# Reading a nanobody interface on an excisionase-family protein

The surface this nanobody covers is made of short helical stretches and the loops beside them, with hydrophobic side chains lying among charged and polar ones. It belongs to an excisionase family DNA binding domain-containing protein from Coriobacteriales.

Target sequence: MDDTSTEHLLLTTRQAARYIGIGDEKVRELTEQKHNPLPVIYLPNARYPYYTKELIDKYFMSLAVPKIGEKNG

Starting nanobody: QVQLQESGGGLVQAGGSLRLSCAASGSPSSSAFTGWYRQAPGKEREFVAGIYIRGRAVYADSVKGRFTISRDNAKNTVYLQMNSLKPEDTAVYYCAVIEIGDSSSSGKFVDIEPYWGQGTQVTVSS

Computed backbone of the complex, before any changes:
């Protein structure tokens, strides 16, 4: 059984990986890294993190922008 | 490693169209996300549109319905089709590629490397 329809708000790690096009382990590593981690949602009593398309998109949209605007022009 | 070349900018009248290209060379096999950004004089660089490696697209609200991003993996090129152009679209347009590397040997650090092109000027006259 899938988690919901294609329009569901929450994605598992595997669903997030398929959305981005990278491996499950890489999504997990992005989530767990110390600086600039991929944002997650923990539901009450959930053992695993969840993602949304909005959180993922905002993360990737912003990955390069601070380096251009401030560090080197 | 990765080098990006934007092309397709120019001068166009309001209501017109332009197609920008971002051609990647080097070893862009791990490119997770390619984005177009723009910067007008006196303003901060802002996101325009982006595309994931599997083709899912993201757009800023200001360009939805007018701009279309696409990719051709065989040519390592991402395109931005800009229709119904307005004077406020005038800016230097930059492409950026986000490469996610294999740095698990470093433990808690993912190697995220943005690469930028030099920019292409788009000028929309009223």
């Amino acid at each position: 059984m899938d988690d919901t329809s294609t329009e569901h708000l929450l994605l598992t790690t595997r669903q997030a990986a398929r959305y981005i096009g990278i491996g499950d382990e890489k999504v997990r590593e992005l989530t767990e890294q110390k600086h600039n981690p991929l944002p997650v949602i923990y539901l009450p009593n959930a053992r695993y993190p969840y993602y949304t398309k909005e959180l993922i998109d905002k993360y990737f949209m912003s990955l390069a922008v601070p380096k251009i605007g401030e560090k080197n022009g | 490693q990765v080098q990006l070349q934007e092309s397709g900018g120019g001068l166009v009248q309001a209501g017109g169209s332009l197609r920008l290209s971002c051609a990647a060379s080097g070893s862009p096999s791990s490119s997770a996300f390619t984005g177009w950004y723009r910067q007008a004089p006196g303003k901060e660089r802002e996101f325009v549109a982006g595309i994931y490696i599997r083709g899912r697209a993201v757009y800023a609200d200001s360009v939805k319905g007018r701009f279309t991003i696409s990719r051709d993996n065989a040519k390592n090129t991402v395109y931005l089709q800009m229709n119904s152009l307005k004077p406020e679209d005038t800016a230097v347009y930059y492409c950026a590629v986000i490469e996610i590397g294999d740095s698990s040997s470093s433990g808690k650090f993912v190697d995220i490397e943005p690469y930028w092109g030099q920019g292409t000027q788009v000028t929309v006259s009223s």

All structures here are models, and every verdict on binding is a prediction drawn from them, not a measurement. Numbering is sequential along each chain, without an antibody scheme.

The binder's CDR2 loop lies against target Tyr19 to Gly21 and Asp57. CDR1 and the framework meet target Phe60 and Met61, while CDR3 reaches from target Lys26 and Gln33 across to Leu63 and Ala64. Each mutant is built on, and compared with, the baseline: the best design so far.

## CDR2 and the middle of CDR3

Q: What happens with aspartate in place of Arg54 in CDR2 and arginine in place of Val110 in CDR3?

A: Predicted affinity decreases sharply. Arg54 rests on target Gly21, while Val110 packs against target Glu29, Leu30 and Gln33 and makes a backbone hydrogen bond to the last. Neither replacement holds a steady contact. A long, charged arginine may fit poorly where compact valine sits, though either substitution could be responsible.

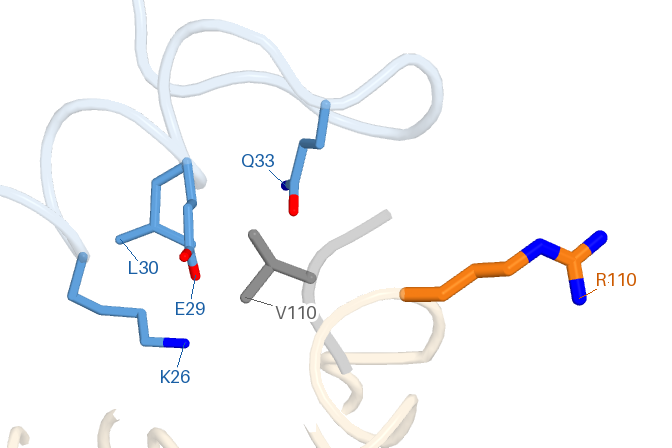
Arginine in place of Val110 near target Lys26, Glu29, Leu30 and Gln33, with the old side chain gray, the new one orange and target residues blue. Each close-up shows one of several predicted models, with close polar atoms joined by dashes; the text counts only contacts that most of the models share.

Q: How about phenylalanine in place of Val58, beside CDR2, and serine in place of Lys108 in CDR3?

A: This pair is expected to enhance affinity, and it becomes the baseline. Valine reaches only target Asp57, whereas the ring also covers Met61, a good hydrophobic partner. Lys108 merely grazes target Gln33 and Lys34, but Ser108 forms backbone-to-backbone hydrogen bonds with Lys34 and His35, perhaps helped by removing a positive charge near a lysine. Either substitution, or both, may supply the gain.

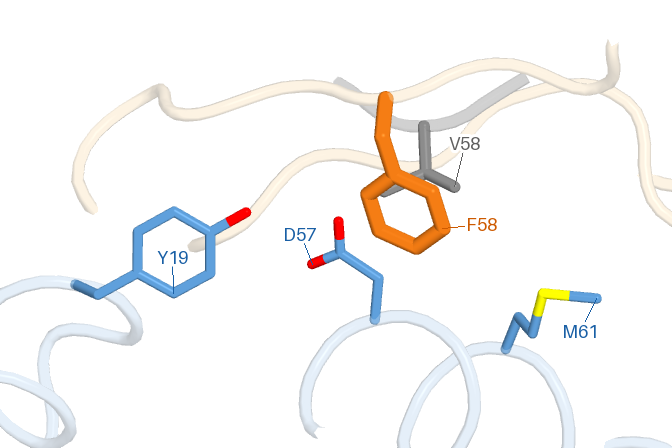
Phenylalanine in place of Val58, with target Tyr19, Asp57 and Met61.

Q: Suppose we put histidine in place of the new Phe58 and asparagine in place of Ser108?

A: The mutant underperforms badly in silico. Asn108 keeps both backbone bonds, while His58 stays on target Asp57 but loses Met61. That points tentatively to the smaller, more polar ring as the problem.

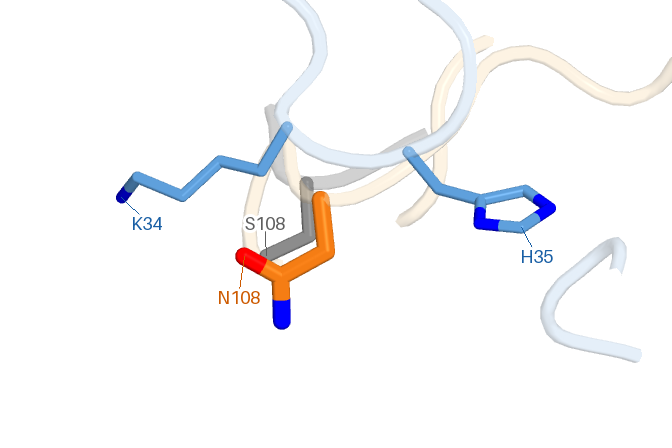
Asparagine in place of Ser108, with target Lys34 and His35.

Q: What of glutamate in place of Ile53 in CDR2, with leucine in place of Val110?

A: Predicted affinity decreases. Glu53 still rests on target Gly21. Leu110 keeps target Glu29 and Leu30 but trades Gln33 for Lys26, and binder Ser108 loses its backbone bonds. The longer side chain may displace the loop, at a cost that a new salt bridge from binder Asp102 to target Lys26 does not repay.

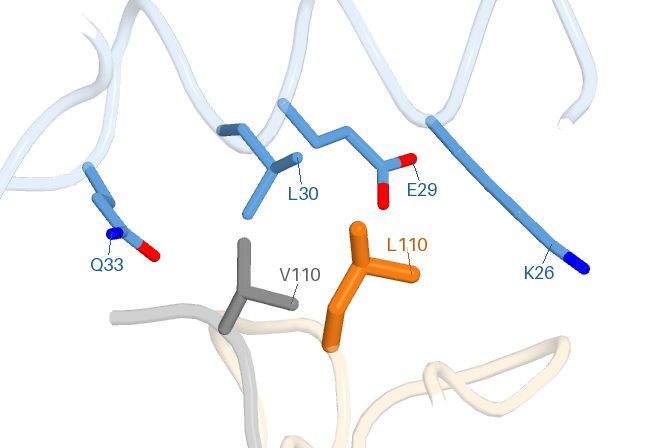
Leucine in place of Val110, with target Lys26, Glu29, Leu30 and Gln33.

## Around target Asp57, Phe60 and Met61

Q: What follows from leucine in place of Phe33 in CDR1 and valine in place of Ile100 in CDR3?

A: Together they are expected to reduce affinity greatly. Phe33 packs against target Phe60 and Met61, whereas leucine only brushes Phe60. Val100 retains target Phe60 and exchanges Lys26 for Ile22. Binder Tyr37 and Tyr52 also lose hydrogen bonds, so shrinking both side chains seems to loosen their surroundings.

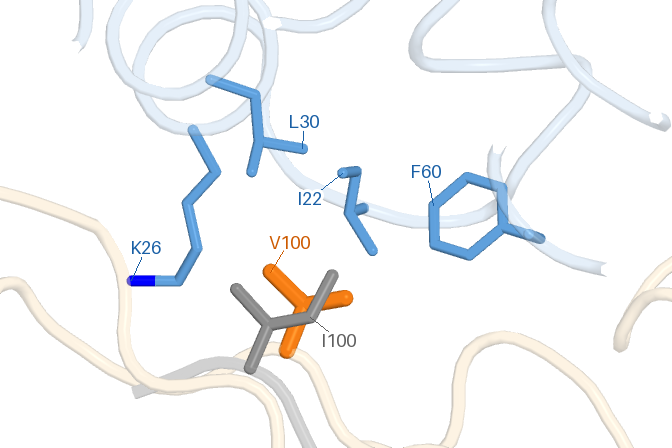
Valine in place of Ile100, with target Ile22, Lys26, Leu30 and Phe60.

Q: And arginine in place of Phe58, with leucine in place of Pro114 in CDR3?

A: Predicted affinity decreases steeply. Arg58 forms salt bridges with target Glu7 and Asp57 and a hydrogen bond with Tyr19, but it gives up Met61 and approaches the positive Lys53. Leu114 stays on target Ala64, although binder Trp116 loses its hydrogen bond there. Exposed salt bridges compete with water and may be a poor exchange for hydrophobic packing.

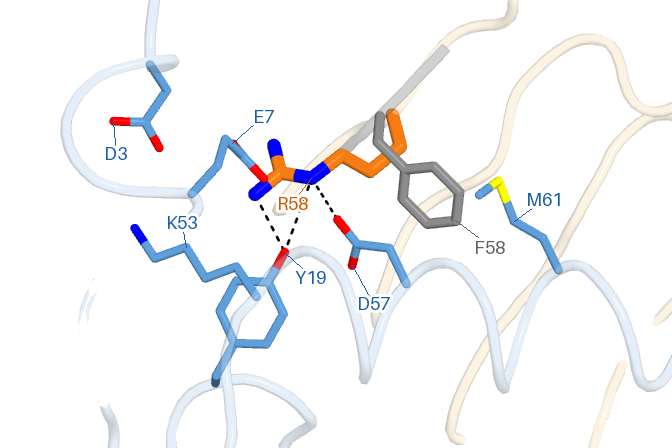
Arginine in place of Phe58, with target Glu7, Tyr19, Lys53, Asp57 and Met61.

Q: How does asparagine in place of Phe58 fare alongside tyrosine in place of Ser103 in CDR3?

A: It underperforms by a wide margin in silico. Asn58 hydrogen-bonds to target Asp57 but leaves Met61. Ser103 has a hydrogen bond to target Glu29, which the bulky tyrosine abandons, scarcely reaching Lys26. Binder Ser108 loses its backbone bonds too, so the cost may be spread across both loops.

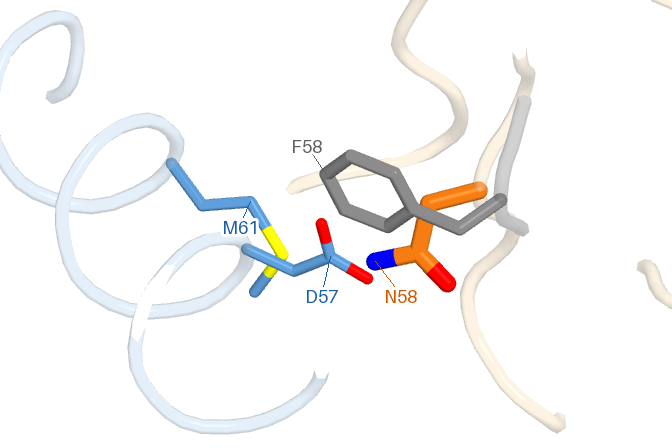
Asparagine in place of Phe58, with target Asp57 and Met61.

Q: What if arginine in place of Phe58 comes with leucine in place of Arg54?

A: This is expected to reduce affinity. Leu54 rests on target Gly21 just as arginine does. Arg58 again bridges to target Glu7 and Asp57, nears Lys53 and misses Met61, making position 58 the likelier source of the loss.

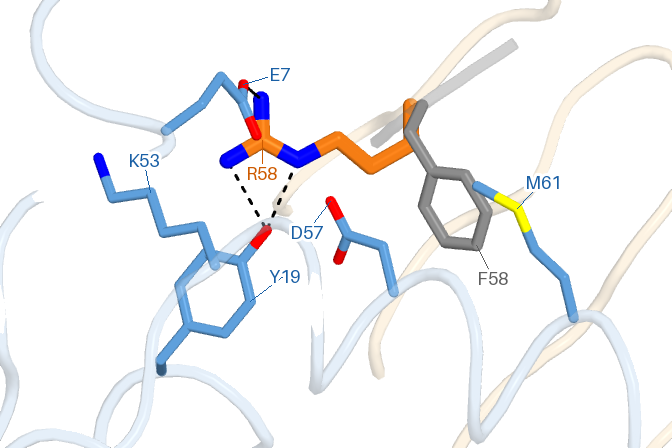
Arginine in place of Phe58, with target Glu7, Tyr19, Lys53, Asp57 and Met61.

Q: Where does arginine in place of Tyr52 in CDR2, with valine in place of Ile98 in CDR3, take us?

A: Predicted affinity decreases markedly, and the binder shifts on the target. Tyr52 packs against target Tyr19, Ile20, Ile56 and Phe60 while hydrogen-bonding to Asp57 and the nearby backbone. Arginine keeps only Tyr19 and Asp57, the latter through a salt bridge, and binder residues 53, 54 and 56 lose their packing. Val98 keeps target Ala64 but drops Leu63. The tyrosine ring probably anchors CDR2.

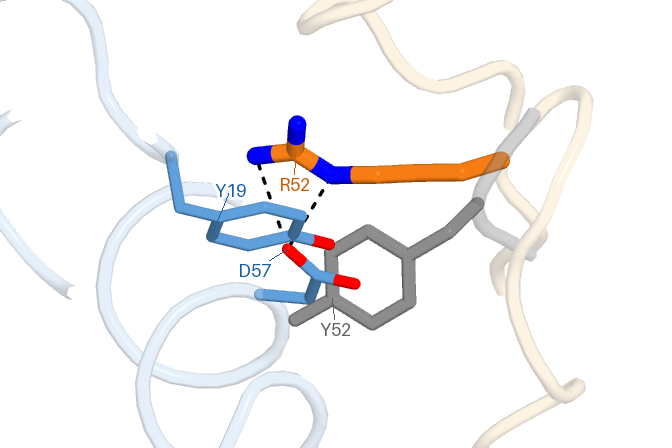
Arginine in place of Tyr52, with target Tyr19 and Asp57 and the old binder laid onto the new pose.

Q: What about methionine in place of Phe33, with arginine in place of Phe58?

A: In silico, the mutant underperforms severely. Met33 preserves packing on target Phe60 and Met61, while Arg58 engages only Asp57. Binder Tyr52 also loses contact with target Phe60. Two flexible chains may support this patch less well than two rings.

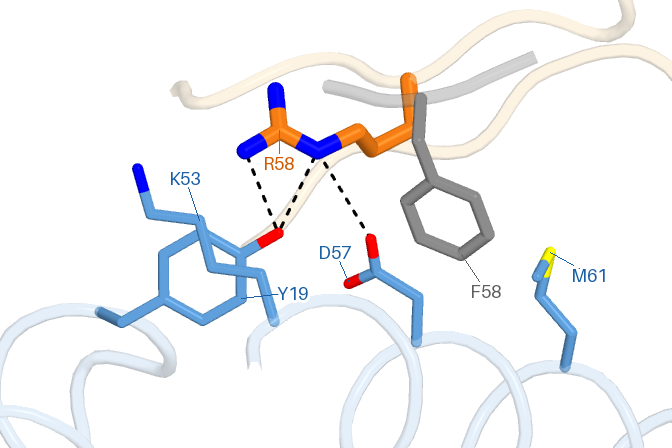
Arginine in place of Phe58, with target Tyr19, Lys53, Asp57 and Met61.

## CDR3 and its partners across the interface

Q: What comes of glutamate in place of Phe109 in CDR3, with asparagine in place of Phe58?

A: Predicted affinity decreases. Phe109 hardly meets the target, whereas glutamate hydrogen-bonds to the backbone of target Lys34 and His35, although binder Ser108 loses its own bond to His35. Asn58 again lacks target Met61, which may outweigh the added polar contacts.

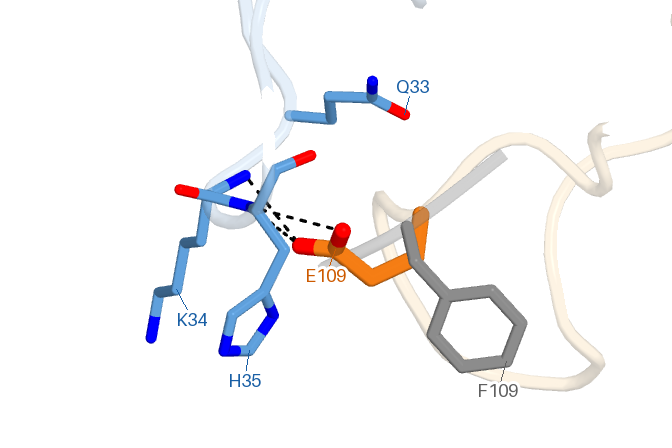
Glutamate in place of Phe109, with target Gln33, Lys34 and His35.

Q: And leucine in place of Phe58, with aspartate in place of Ser103?

A: The pair is expected to reduce affinity substantially. Leu58 keeps both target Asp57 and Met61, so touching Met61 does not guarantee a good result. Binder Phe33 loses that methionine, and Asp103 forfeits the hydrogen bond to target Glu29, plausibly through charge repulsion. Ring shape, the lost bond or both may matter.

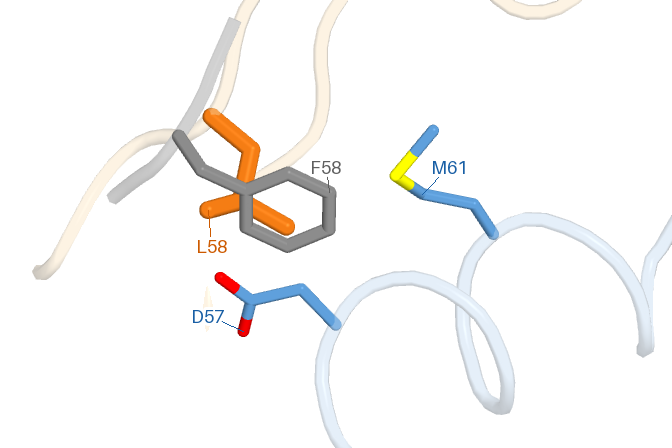
Leucine in place of Phe58, with target Asp57 and Met61.

Q: Within CDR3, what do glutamate in place of Ile98 and leucine in place of Gly101 do?

A: They underperform in silico. Glu98 keeps target Leu63 and Ala64, adding Phe60 and a hydrogen bond to the Ala64 backbone, but it brings charge into hydrophobic surroundings. Leu101 loses glycine's backbone bond to target Lys26, and binder Ser108 loses its backbone bonds too. The loop may depend on glycine's flexibility.

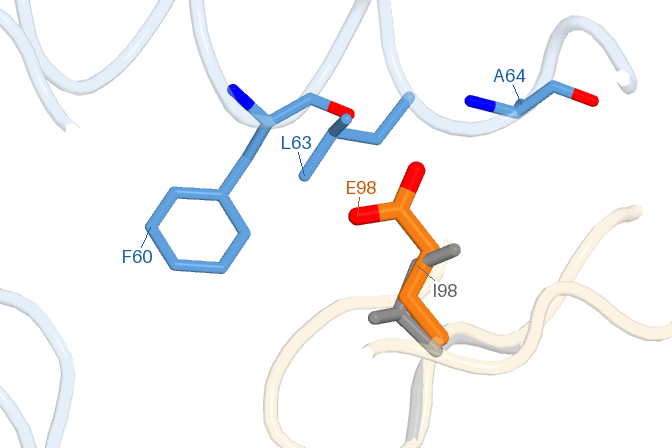
Glutamate in place of Ile98, with target Phe60, Leu63 and Ala64.

Q: Suppose we use glutamate in place of Phe33 and lysine in place of Ser108?

A: Predicted affinity decreases heavily. Glu33 touches target Phe60 but loses Met61, and a carboxylate is likely a poor match for this greasy patch. The restored Lys108 keeps a backbone bond with target Lys34 but not His35.

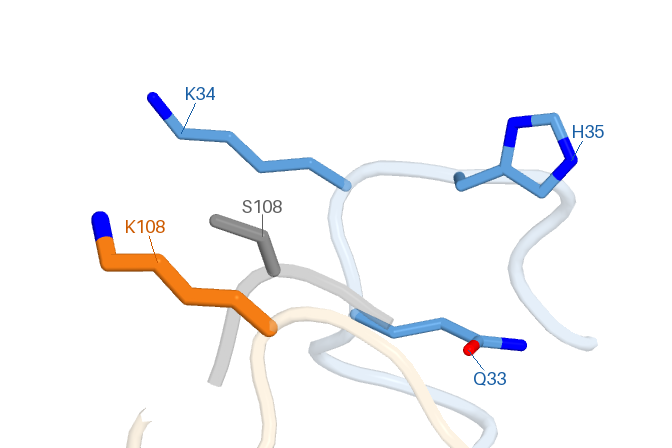
Lysine in place of Ser108, with target Gln33, Lys34 and His35.

## The CDR2 turn and the end of CDR3

Q: What happens with serine in place of Tyr52 and lysine in place of Pro114?

A: These are expected to reduce affinity drastically. The model finds no reliable arrangement of the complex, so new contacts cannot be read. Serine is presumably too small to fill tyrosine's site, though lysine replacing the proline on target Ala64 may contribute.

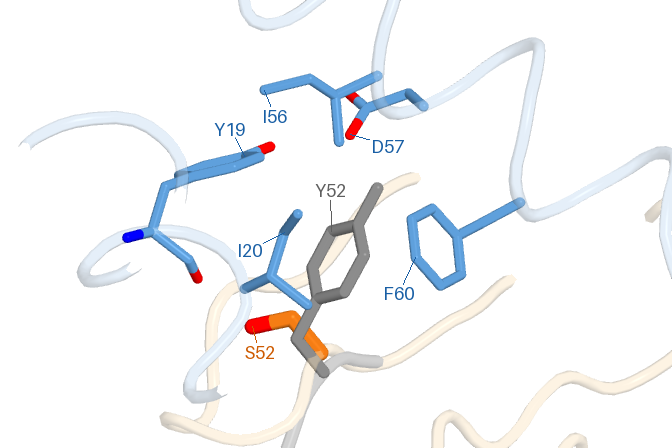
Serine in place of Tyr52, laid onto the baseline pose with target Tyr19, Ile20, Ile56, Asp57 and Phe60.

Q: In CDR2, how do glycine in place of Arg54 and asparagine in place of Arg56 fare?

A: Predicted affinity increases, and this mutant becomes the baseline. The arginines simply lean on target Gly21 and Tyr19. Gly54 instead makes a backbone-to-backbone hydrogen bond with target Ile20, while Asn56 keeps the Tyr19 packing and bonds to its backbone. Glycine's freedom and asparagine's short amide may together let the turn fit more closely.

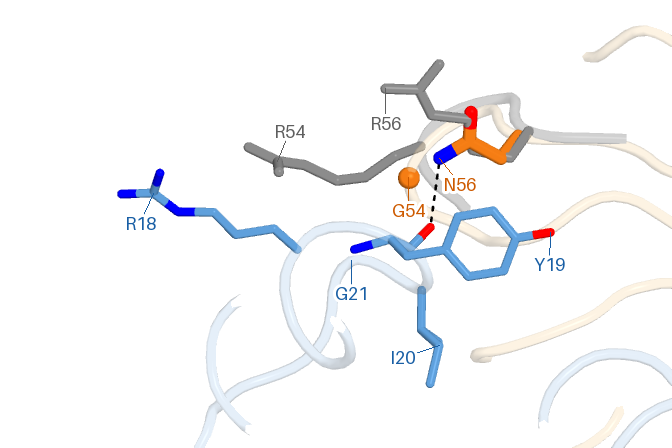
Glycine in place of Arg54 and asparagine in place of Arg56, with target Arg18, Tyr19, Ile20 and Gly21.

Q: What about serine in place of Phe109 and leucine in place of Pro114?

A: Predicted affinity is essentially unchanged, so the baseline stays. Position 109 remains peripheral, and leucine rests on target Ala64 as proline does. Binder Ile98 loses its packing on that alanine and Trp116 its hydrogen bond, apparently at little cost. This also suggests that Arg58 drives the earlier loss seen with Leu114.

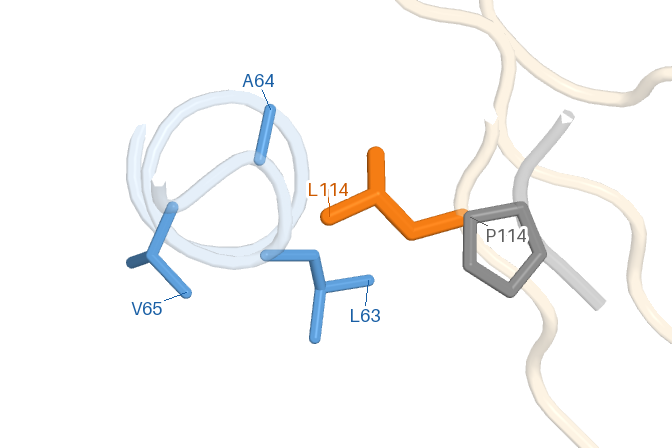
Leucine in place of Pro114, with target Leu63, Ala64 and Val65.

Q: And leucine in place of Tyr52, with proline in place of Val110?

A: The mutant underperforms in silico. Leu52 keeps target Tyr19, Ile20 and Phe60, but loses Ile56 and Asp57 and has no hydroxyl for hydrogen bonding. Pro110 touches only target Glu29 and, lacking a backbone NH, cannot donate a bond to Gln33. Both losses plausibly count.

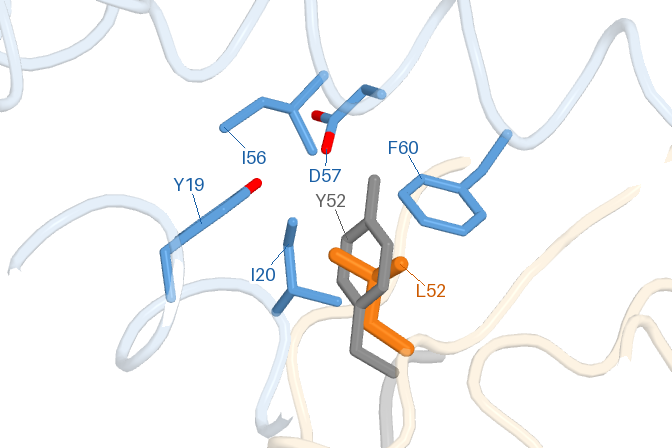
Leucine in place of Tyr52, with target Tyr19, Ile20, Ile56, Asp57 and Phe60.

## What this target wants

The best design carries Gly54, Asn56, Phe58 and Ser108. It outperforms the start in silico, and its interface is modelled with confidence.

Final nanobody: QVQLQESGGGLVQAGGSLRLSCAASGSPSSSAFTGWYRQAPGKEREFVAGIYIGGNAFYADSVKGRFTISRDNAKNTVYLQMNSLKPEDTAVYYCAVIEIGDSSSSGSFVDIEPYWGQGTQVTVSS

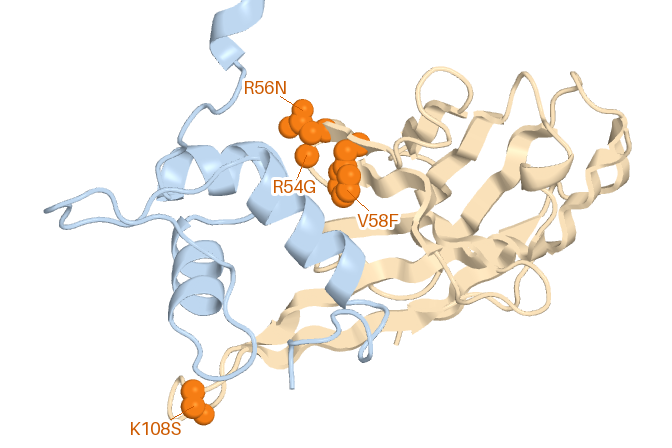
The whole final complex, with the target pale blue, the binder pale orange and side chains that differ from the start as orange spheres.

Because the substitutions come in pairs, lessons about single positions remain inferences. The predictions favor an aromatic core in the binder: Phe33 over target Phe60 and Met61, Phe58 across target Asp57 and Met61, and Tyr52 combining hydrophobic packing with hydrogen bonds to target Asp57.

Around that core, they favor compact residues that allow backbone hydrogen bonds: Gly54 and Asn56 against target Ile20 and Tyr19, and Ser108 against target Lys34. In CDR3, they support keeping hydrophobic Ile98, Ile100 and Val110, flexible Gly101, and Ser103 facing target Glu29. Binder positions 109 and 114 appear more tolerant.

The predictions argue against replacing the core rings with smaller or charged side chains, even when a salt bridge results, and against a longer residue or proline at binder position 110.